# Substitutions in a helical minibinder against a bacterial archease domain-containing protein

The surface covered by the minibinder lay along a helix of its target, a bacterial archease domain-containing protein, and extended onto neighbouring strands and loops. It mixed small and aliphatic side chains with charged residues, many of them glutamates, and accessible backbone groups. All structures and binding effects described here were computed rather than measured.

Target sequence: MQRYEVLAHTADTGILAHGASLAEAFENAAFGMFDLVFDLSGVTGAEECRVEVEAETLEELLVAWLSVLLAEAEIRGLALARFAVEGPAGGRLLGTGWGGPSAGLELRGPPVKAVTYHDLAVDQVPGGWQARVIFDV

Starting binder sequence: GLNLPGEALREIEEKLRMIRGFAEVDPEFAQQAYKTALSFLDYAEENGITDPEEVLRRFRRIVDLLERTYESLRRYKEELRRRQ

Co-folded model of the target and the binder:
């Protein structure tokens, strides 16, 4: 199963992430967010970013998760390539991203400027979960 | 925190106040955004990023990221209210 698909229908860049569990869909959404921008194949995962977020709905929790990761990666100059999510449950998510310096990585696309709420969806589907998110690039 | 000129400190304080105002739409988002913006200042101090122009340039970048997401959130919540 693909971790994520690129949504090619809009002027904005978006992804549809897949997971057998809700946590995996959130992990794969984070992976897609960085994979759109960087060639992650050489990233070793020596740097760790820990995230704790709360929100009223799964959709809002997805944006919170991705937004905090994006901001922390910008602060520290990192490209994150591996993720683990606990939850989401009860409006709360604990997650971790691992990566390394973004400087010197080959680029696959324009940088993500922000995570948006446009066409945002988190749905249970046959075989698991899907998370749709559109980025401002 | 960092030893910055008064004009730089005023801009940082104004941006942090703006982020607190996001709570009018979503208190949890605002709290997280504020924490994230402050974490850049801690990171800069811990890593010897002391040039006021560099600190401000990077702080503005982090705040711009947070503000863009906030503006999308505000529109999203406004649209949900209109549909209810």
């Amino acid at each position: 199963m693909q971790r994520y698909e690129v949504l090619a229908h809009t002027a904005d860049t978006g992804i549809l992430a897949h997971g057998a569990s809700l946590a995996e869909a959130f992990e794969n959404a984070a992976f897609g967010m960085f994979d759109l921008v960087f060639d992650l194949s050489g990233v070793t995962g020596a740097e760790e970013c820990r995230v704790e977020v709360e929100a009223e709905t799964l959709e809002e929790l997805l944006v919170a998760w991705l937004s905090v990761l994006l901001a922390e990666a910008e602060i520290r100059g990192l490209a994150l390539a591996r993720f683990a999510v606990e939850g989401p449950a009860g409006g709360r998510l604990l997650g971790t991203g691992w990566g390394g310096p973004s400087a010197g990585l080959e680029l696959r696309g324009p940088p993500v400027k922000a995570v948006t709420y446009h066409d945002l969806a988190v749905d249970q589907v046959p075989g698991g979960w899907q998370a749709r998110v559109i980025f401002d690039v | 925190g960092l030893n910055l000129p008064g004009e730089a400190l005023r801009e940082i304080e104004e941006k942090l106040r703006m982020i607190r105002g996001f709570a009018e739409v979503d208190p949890e988002f605002a709290q997280q955004a504020y924490k994230t913006a402050l974490s850049f200042l801690d990171y800069a101090e811990e890593n010897g990023i002391t040039d006021p122009e560099e600190v401000l340039r990077r702080f503005r970048r982090i705040v711009d990221l947070l503000e863009r997401t906030y503006e999308s959130l505000r529109r999203y919540k406004e649209e949900l209210r209109r549909r209810q």

The 84-residue binder met this surface mainly through its second and third helices. The second ran from target Val53 and Glu54 towards Ile75 and Arg76, while the third crossed from target Ile75 over Leu70 and Ala71 to the segment between Lys113 and Tyr117. Each design below carried one substitution and was compared with the incumbent, the best design up to that point.

## Y43I

With Y43I introduced into the starting design, the predicted verdict for binding was a large improvement. Tyr43, on the binder's second helix, had rested against target Ile75 and Arg76, and isoleucine kept both partners. Further along the helix, binder Gln32 gained a hydrogen bond to the backbone of target Glu54 and lost contact with Val68. A compact aliphatic group may have suited this end of the target helix better than a bulky ring, allowing the binder to settle differently. Y43I was carried forward.

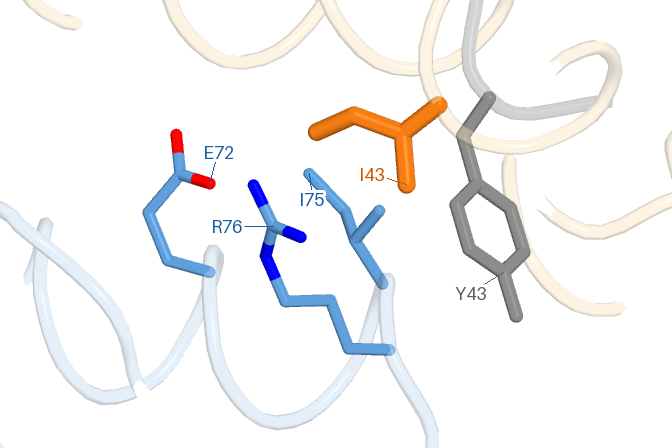
Y43I is shown with target Glu72, Ile75 and Arg76, with the old side chain in gray, the new one in orange and target residues in blue. Throughout, dashed lines are the polar contacts of just the one model drawn; a bond that most other predictions lack is treated as absent in the text.

## R61G

When R61G was introduced into the incumbent, modelled binding held steady. Arg61, on the binder's third helix, had formed a salt bridge with target Glu74, whereas glycine made no lasting contact. Binder Glu28 also stopped packing against target Glu54. The bridge apparently contributed little on balance, as is common when water competes for both charges. Arg61 was retained.

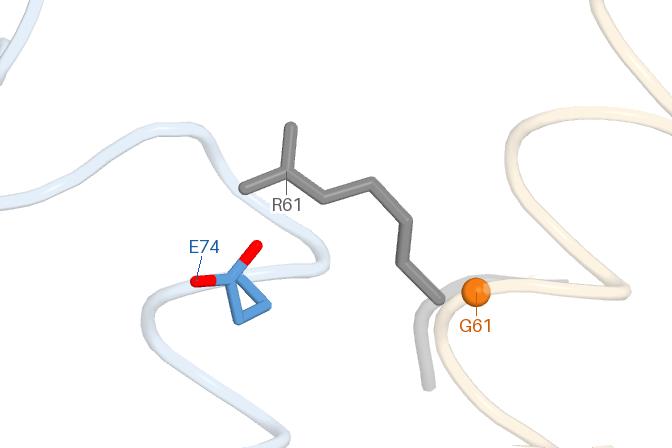
R61G is shown beside target Glu74.

## L65I

Computed against the incumbent, L65I was flat for binding. Leu65, on the binder's third helix, had lain against target Leu70 and Ala71, and isoleucine preserved these contacts while adding Glu74. The isomers probably covered this largely nonpolar patch about equally well, and the substitution was not adopted.

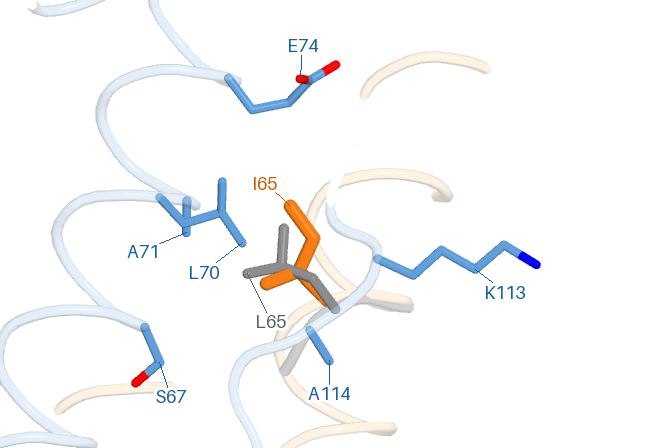
L65I is shown among target Ser67, Leu70, Ala71, Glu74, Lys113 and Ala114.

## S72I

Owing to S72I, the predicted interaction was severely undermined. Ser72, on the binder's third helix, had packed against target Thr116 and hydrogen-bonded to the backbone of Tyr117. The variant could not be placed reliably on the target, so its contacts were unknown. Isoleucine lacks a hydroxyl and is bulkier than serine, and it plausibly both removed the bond and obstructed a close approach to the loop. Binder Ser72 was kept.

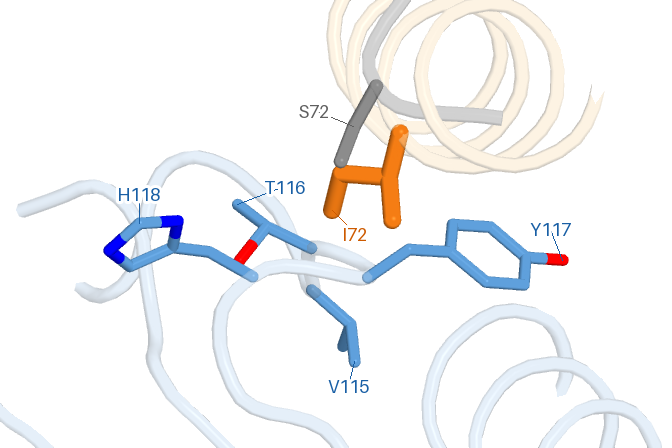
S72I, laid onto the earlier design's pose, is shown with target Val115, Thr116, Tyr117 and His118.

## L65M

With L65M in place, the computed verdict was an improvement in binding. Binder Met65 kept leucine's contacts with target Leu70 and Ala71 and extended to Glu74. Isoleucine had reached the same residues without benefit, so the added partner alone did not explain the gain. The longer, unbranched and more flexible methionine may have conformed more closely to the patch. L65M joined Y43I in the incumbent.

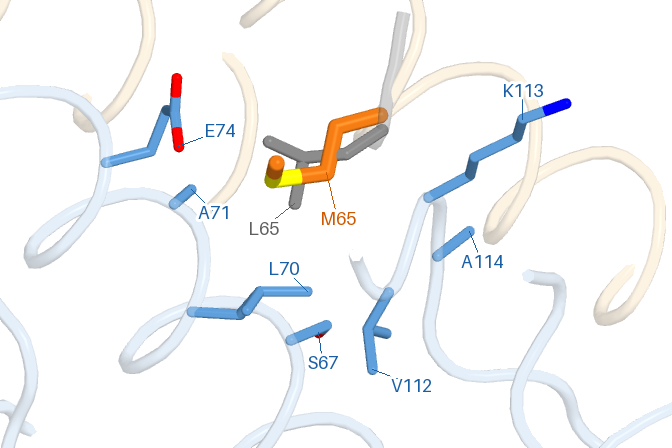
L65M is shown with surrounding target residues, including Leu70, Ala71 and Glu74.

## Y76W

When Y76W entered the incumbent, predicted binding stayed about level. On the binder's third helix, tryptophan lay against target Glu60 and Tyr117, as tyrosine had. Binder Ile62 gained contact with target Ala71 and binder Thr69 with target Tyr117, but binder Glu28 came near the similarly charged target Glu56. Either aromatic ring seemed adequate here, and the binder kept Tyr76.

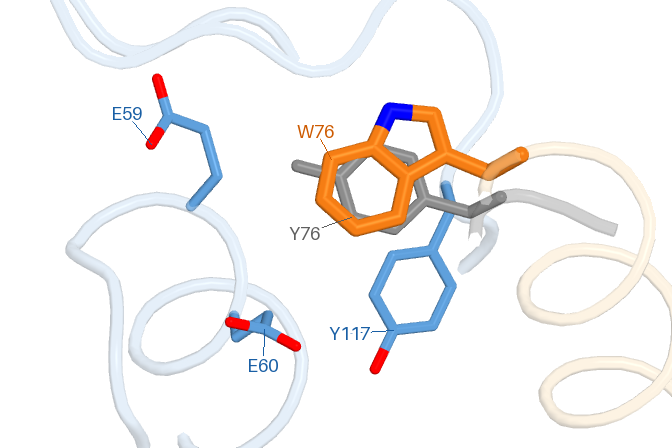
Y76W is shown with target Glu59, Glu60 and Tyr117.

## T36Y

The computed comparison of T36Y with the incumbent was negative for binding. Thr36, on the binder's second helix, had only grazed target Val68, Ala71, Glu72 and Ile75. Tyrosine packed against Val68, and binder Met65 reached target Ala114, but the hydrogen bond from binder Ser39 to target Glu72 disappeared. The ring may have been too large to sit comfortably between the helices, and the design was set aside.

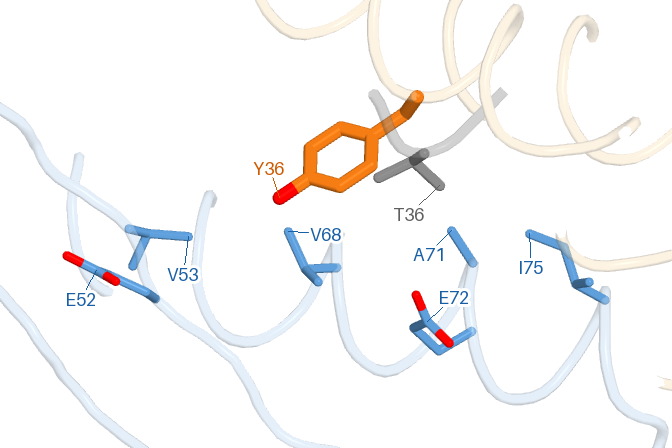
T36Y is shown with target Glu52, Val53, Val68, Ala71, Glu72 and Ile75.

## T36I

T36I left the modelled interaction essentially undisturbed. Like tyrosine, isoleucine made firmer contact with target Val68 at the cost of the bond between binder Ser39 and target Glu72. Binder Thr69 also gained target Tyr117, while binder Tyr76 lost target Glu60. Since both substitutions broke the same hydrogen bond, bulk was the likelier cause of tyrosine's penalty. The binder retained Thr36.

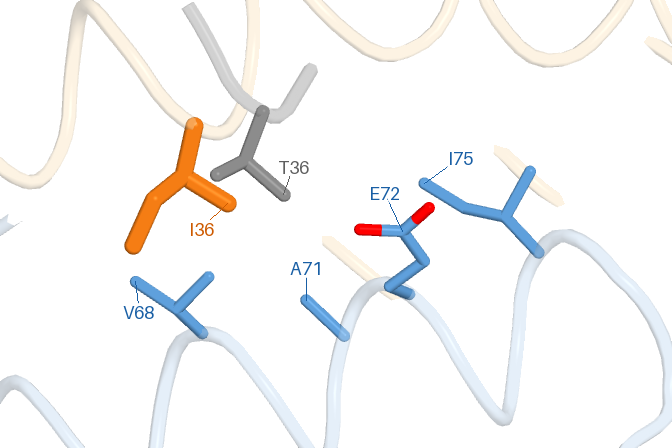
T36I is shown with target Val68, Ala71, Glu72 and Ile75.

## R68H

With R68H introduced, the predicted verdict was impaired binding. Arg68, on the binder's third helix, had packed against target Lys113 and Ala114 and formed a salt bridge with Asp136. Histidine kept only Ala114, and binder Ser39 lost its bond to target Glu72. Arginine's reach and charge apparently outweighed any repulsion from Lys113, and the shorter, mostly neutral histidine could not replace them. Arg68 stayed in the binder.

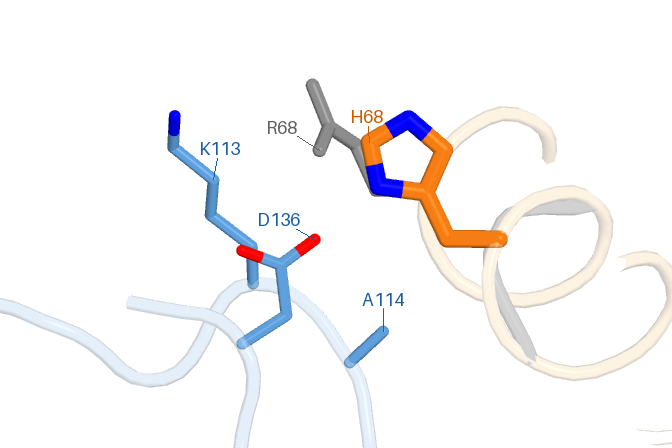
R68H is shown with target Lys113, Ala114 and Asp136.

## I62V

When I62V was made in the incumbent, computed binding held steady. Ile62, on the binder's third helix, had rested on target Glu74 and Ile75, and valine did the same. Both side chains branch at the β-carbon, and isoleucine's extra carbon appeared dispensable. The incumbent was unchanged.

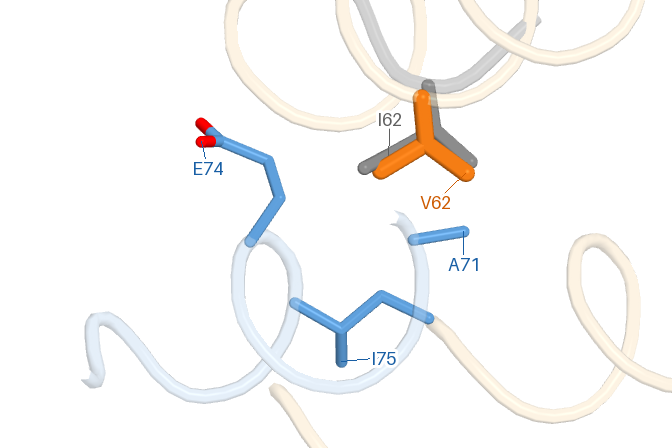
I62V is shown with target Ala71, Glu74 and Ile75.

## S39T

Modelled against the incumbent, S39T was neutral for binding. Ser39, on the binder's second helix, had hydrogen-bonded to target Glu72, whereas threonine merely brushed that residue despite also carrying a hydroxyl. This again suggested that the bond was worth little. The substitution was not carried forward.

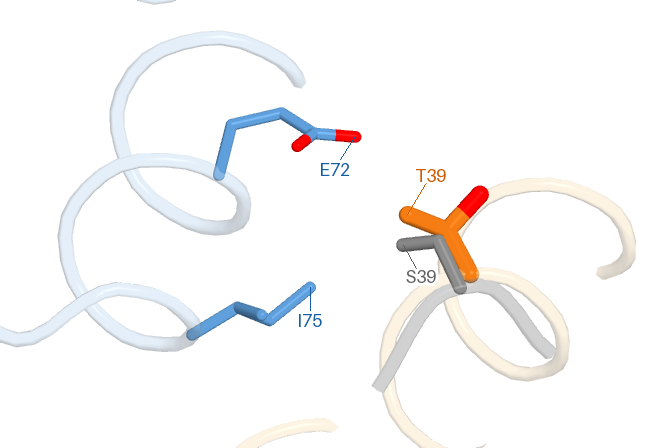
S39T is shown with target Glu72 and Ile75.

## L9R

Under L9R, the predicted interaction was undisturbed. Position 9 lay on the binder's first helix, where neither leucine nor arginine made persistent contact with the target. Binder Ile43 lost its packing against target Arg76, at no evident cost. The binder kept Leu9.

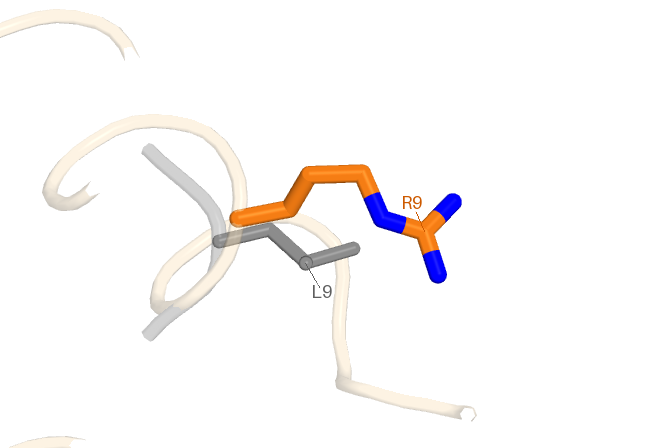
L9R is shown with no target residue close enough to be drawn.

## L66F

With L66F introduced, the modelled verdict was improved binding. Leu66, on the binder's third helix, had scarcely reached target Ala71, but phenylalanine lay across Ser67, Val68 and Ala71. Binder Thr36 gained packing against target Glu72, as did binder Thr69 and Ser72 against target Tyr117. Binder Ser39 lost its bond to target Glu72, and binder Ile43 its contact with target Arg76. The ring probably filled space left above the small side chains of the target helix. L66F was carried forward with Y43I and L65M.

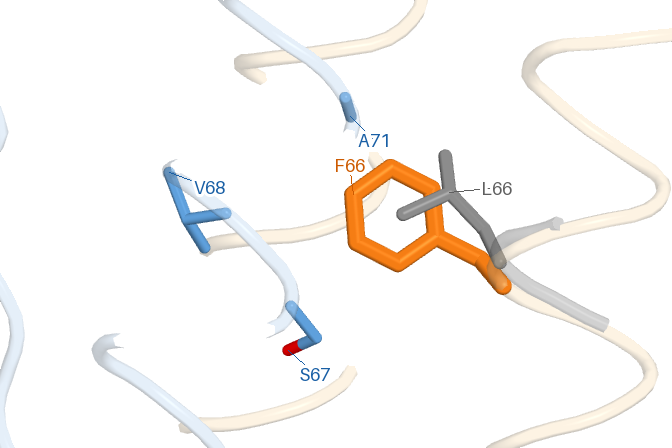
L66F is shown with target Ser67, Val68 and Ala71.

## I43V

When I43V was introduced into the new incumbent, predicted binding changed little. Binder Val43 packed against target Ile75 just as isoleucine had, and binder Thr69 added packing against target Val115. Together with Y43I, this suggested that the site favored a compact aliphatic residue without discriminating finely by size. Ile43 remained in the binder.

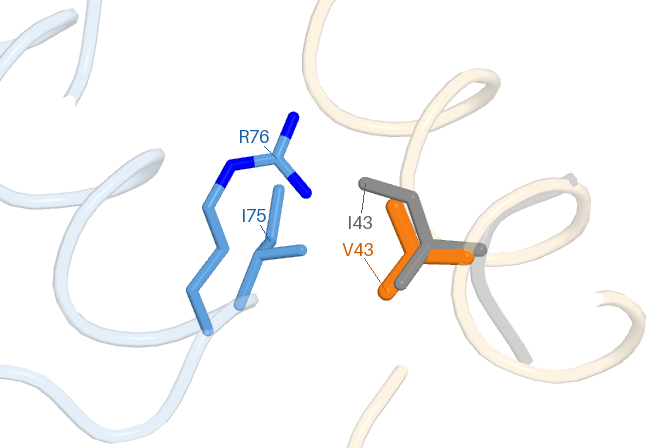
I43V is shown with target Ile75 and Arg76.

## E28K

Computed against the incumbent, E28K was flat for binding. Glu28, on the binder's second helix, had touched target Glu54 and lain near the negative charge of Glu56. Lysine preserved the packing and turned the like-charge pairing into a salt bridge. The contacts did not explain the lack of benefit, although solvent may have screened these charges. The substitution was not adopted.

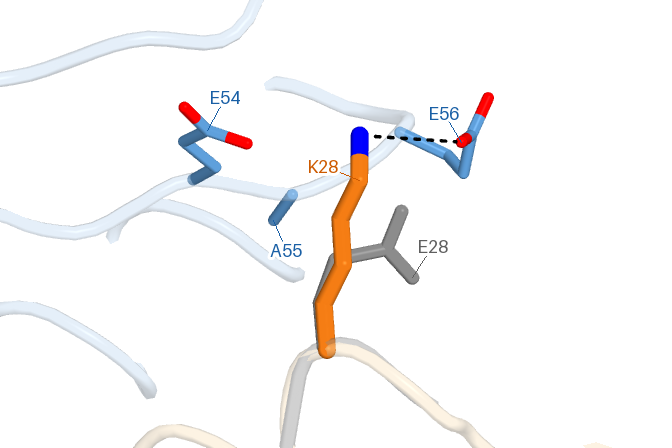
E28K is shown with target Glu54, Ala55 and Glu56.

## I62L

As a result of I62L, the modelled interaction was weakened. Binder Leu62 kept target Ile75 but exchanged Glu74 for Ala71. Binder Thr36 also lost contact with target Glu72 and binder Phe66 with target Val68, although binder Ile43 regained target Arg76. Because valine had been tolerated, shape seemed more important than size: moving the branch outward by one carbon may have disturbed neighbouring packing. The binder retained Ile62.

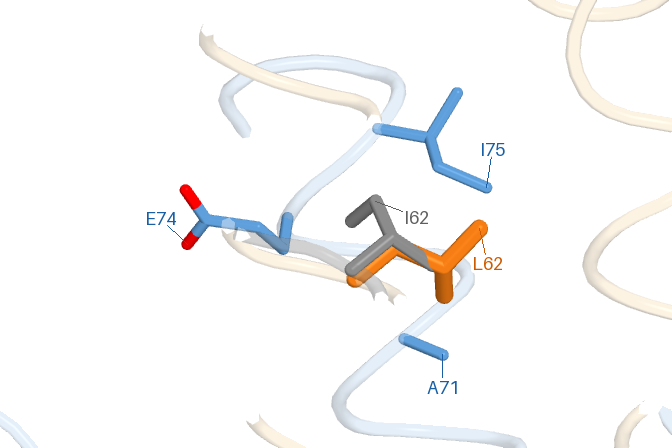
I62L is shown with target Ala71, Glu74 and Ile75.

## S39L

With S39L in place, the predicted verdict for binding was no appreciable change. In this incumbent, binder Ser39 only skimmed target Glu72 and Ile75. Leucine packed against Glu72 while binder Thr36 lost that contact, and binder Ile43 regained target Arg76. Packing appeared to have been largely redistributed, and serine was kept.

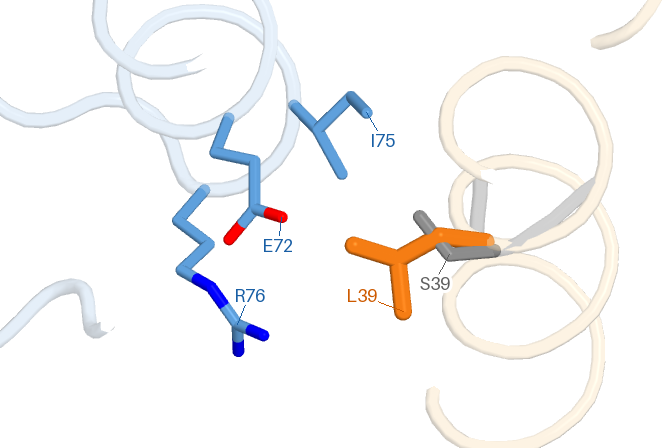
S39L is shown with target Glu72, Ile75 and Arg76.

## T69Y

When T69Y was introduced into the incumbent, computed binding declined sharply. Thr69, on the binder's third helix, had hydrogen-bonded to the backbone of target Val115 and rested against Tyr117. Tyrosine packed against target Val63, Ser67 and Tyr117 and hydrogen-bonded to Tyr117, but gave up the bond to Val115.

Contacts along the second helix changed as well. Binder Gln32 exchanged target Val53 for Val68, and binder Thr36 gained a hydrogen bond to target Glu72 and packing against Ile75. Binder Glu28 left target Glu54, and binder Asp26 no longer lay near target Glu60. The large ring probably forced the binder to sit differently, at a cost that its new contacts could not repay. Thr69 was retained.

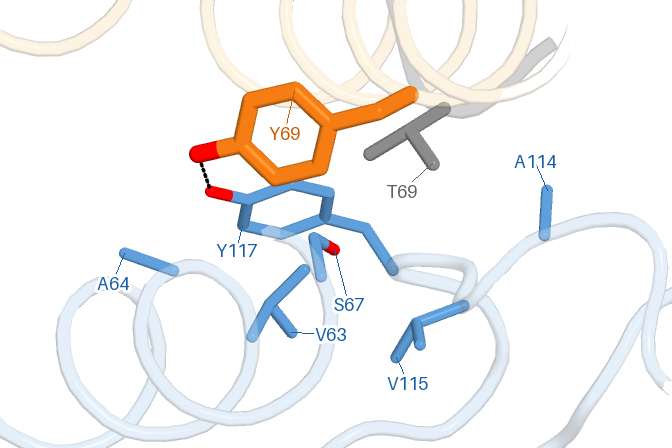
T69Y is shown with target Val63, Ala64, Ser67, Ala114, Val115 and Tyr117.

## Y43I/L65M/L66F

The best design overall was Y43I/L65M/L66F. It had a confidently modelled interface and was predicted to bind far better than the starting design.

Final binder sequence: GLNLPGEALREIEEKLRMIRGFAEVDPEFAQQAYKTALSFLDIAEENGITDPEEVLRRFRRIVDMFERTYESLRRYKEELRRRQ

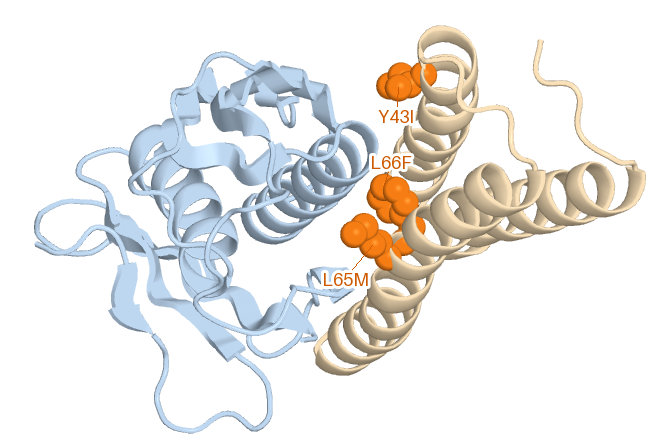
The whole final complex is shown with the target in pale blue, the binder in pale orange and the Y43I/L65M/L66F side chains as orange spheres.

Along the target helix, the predictions favored closely fitted hydrophobic side chains. These were a compact aliphatic residue at binder position 43 against target Ile75, a β-branched one at 62 against Glu74 and Ile75, methionine at 65 over Leu70 and Ala71, and phenylalanine at 66 across Ser67, Val68 and Ala71.

On the adjoining strands and loop, they favored keeping specific polar residues: binder Arg68 for its reach to target Asp136, and the small hydroxyl-bearing binder Thr69 and Ser72 for the backbone of target Val115 and Tyr117. Each of these preferences rested on a single replacement. By contrast, the changes tried at binder positions 9, 28, 39, 61 and 76 made little predicted difference, even when a salt bridge was created or removed.

The predictions argued against tyrosine at binder positions 36 and 43, leucine at 62 and histidine at 68, and strongly against bulky replacements at 69 and 72, where the binder lay close to the target's backbone.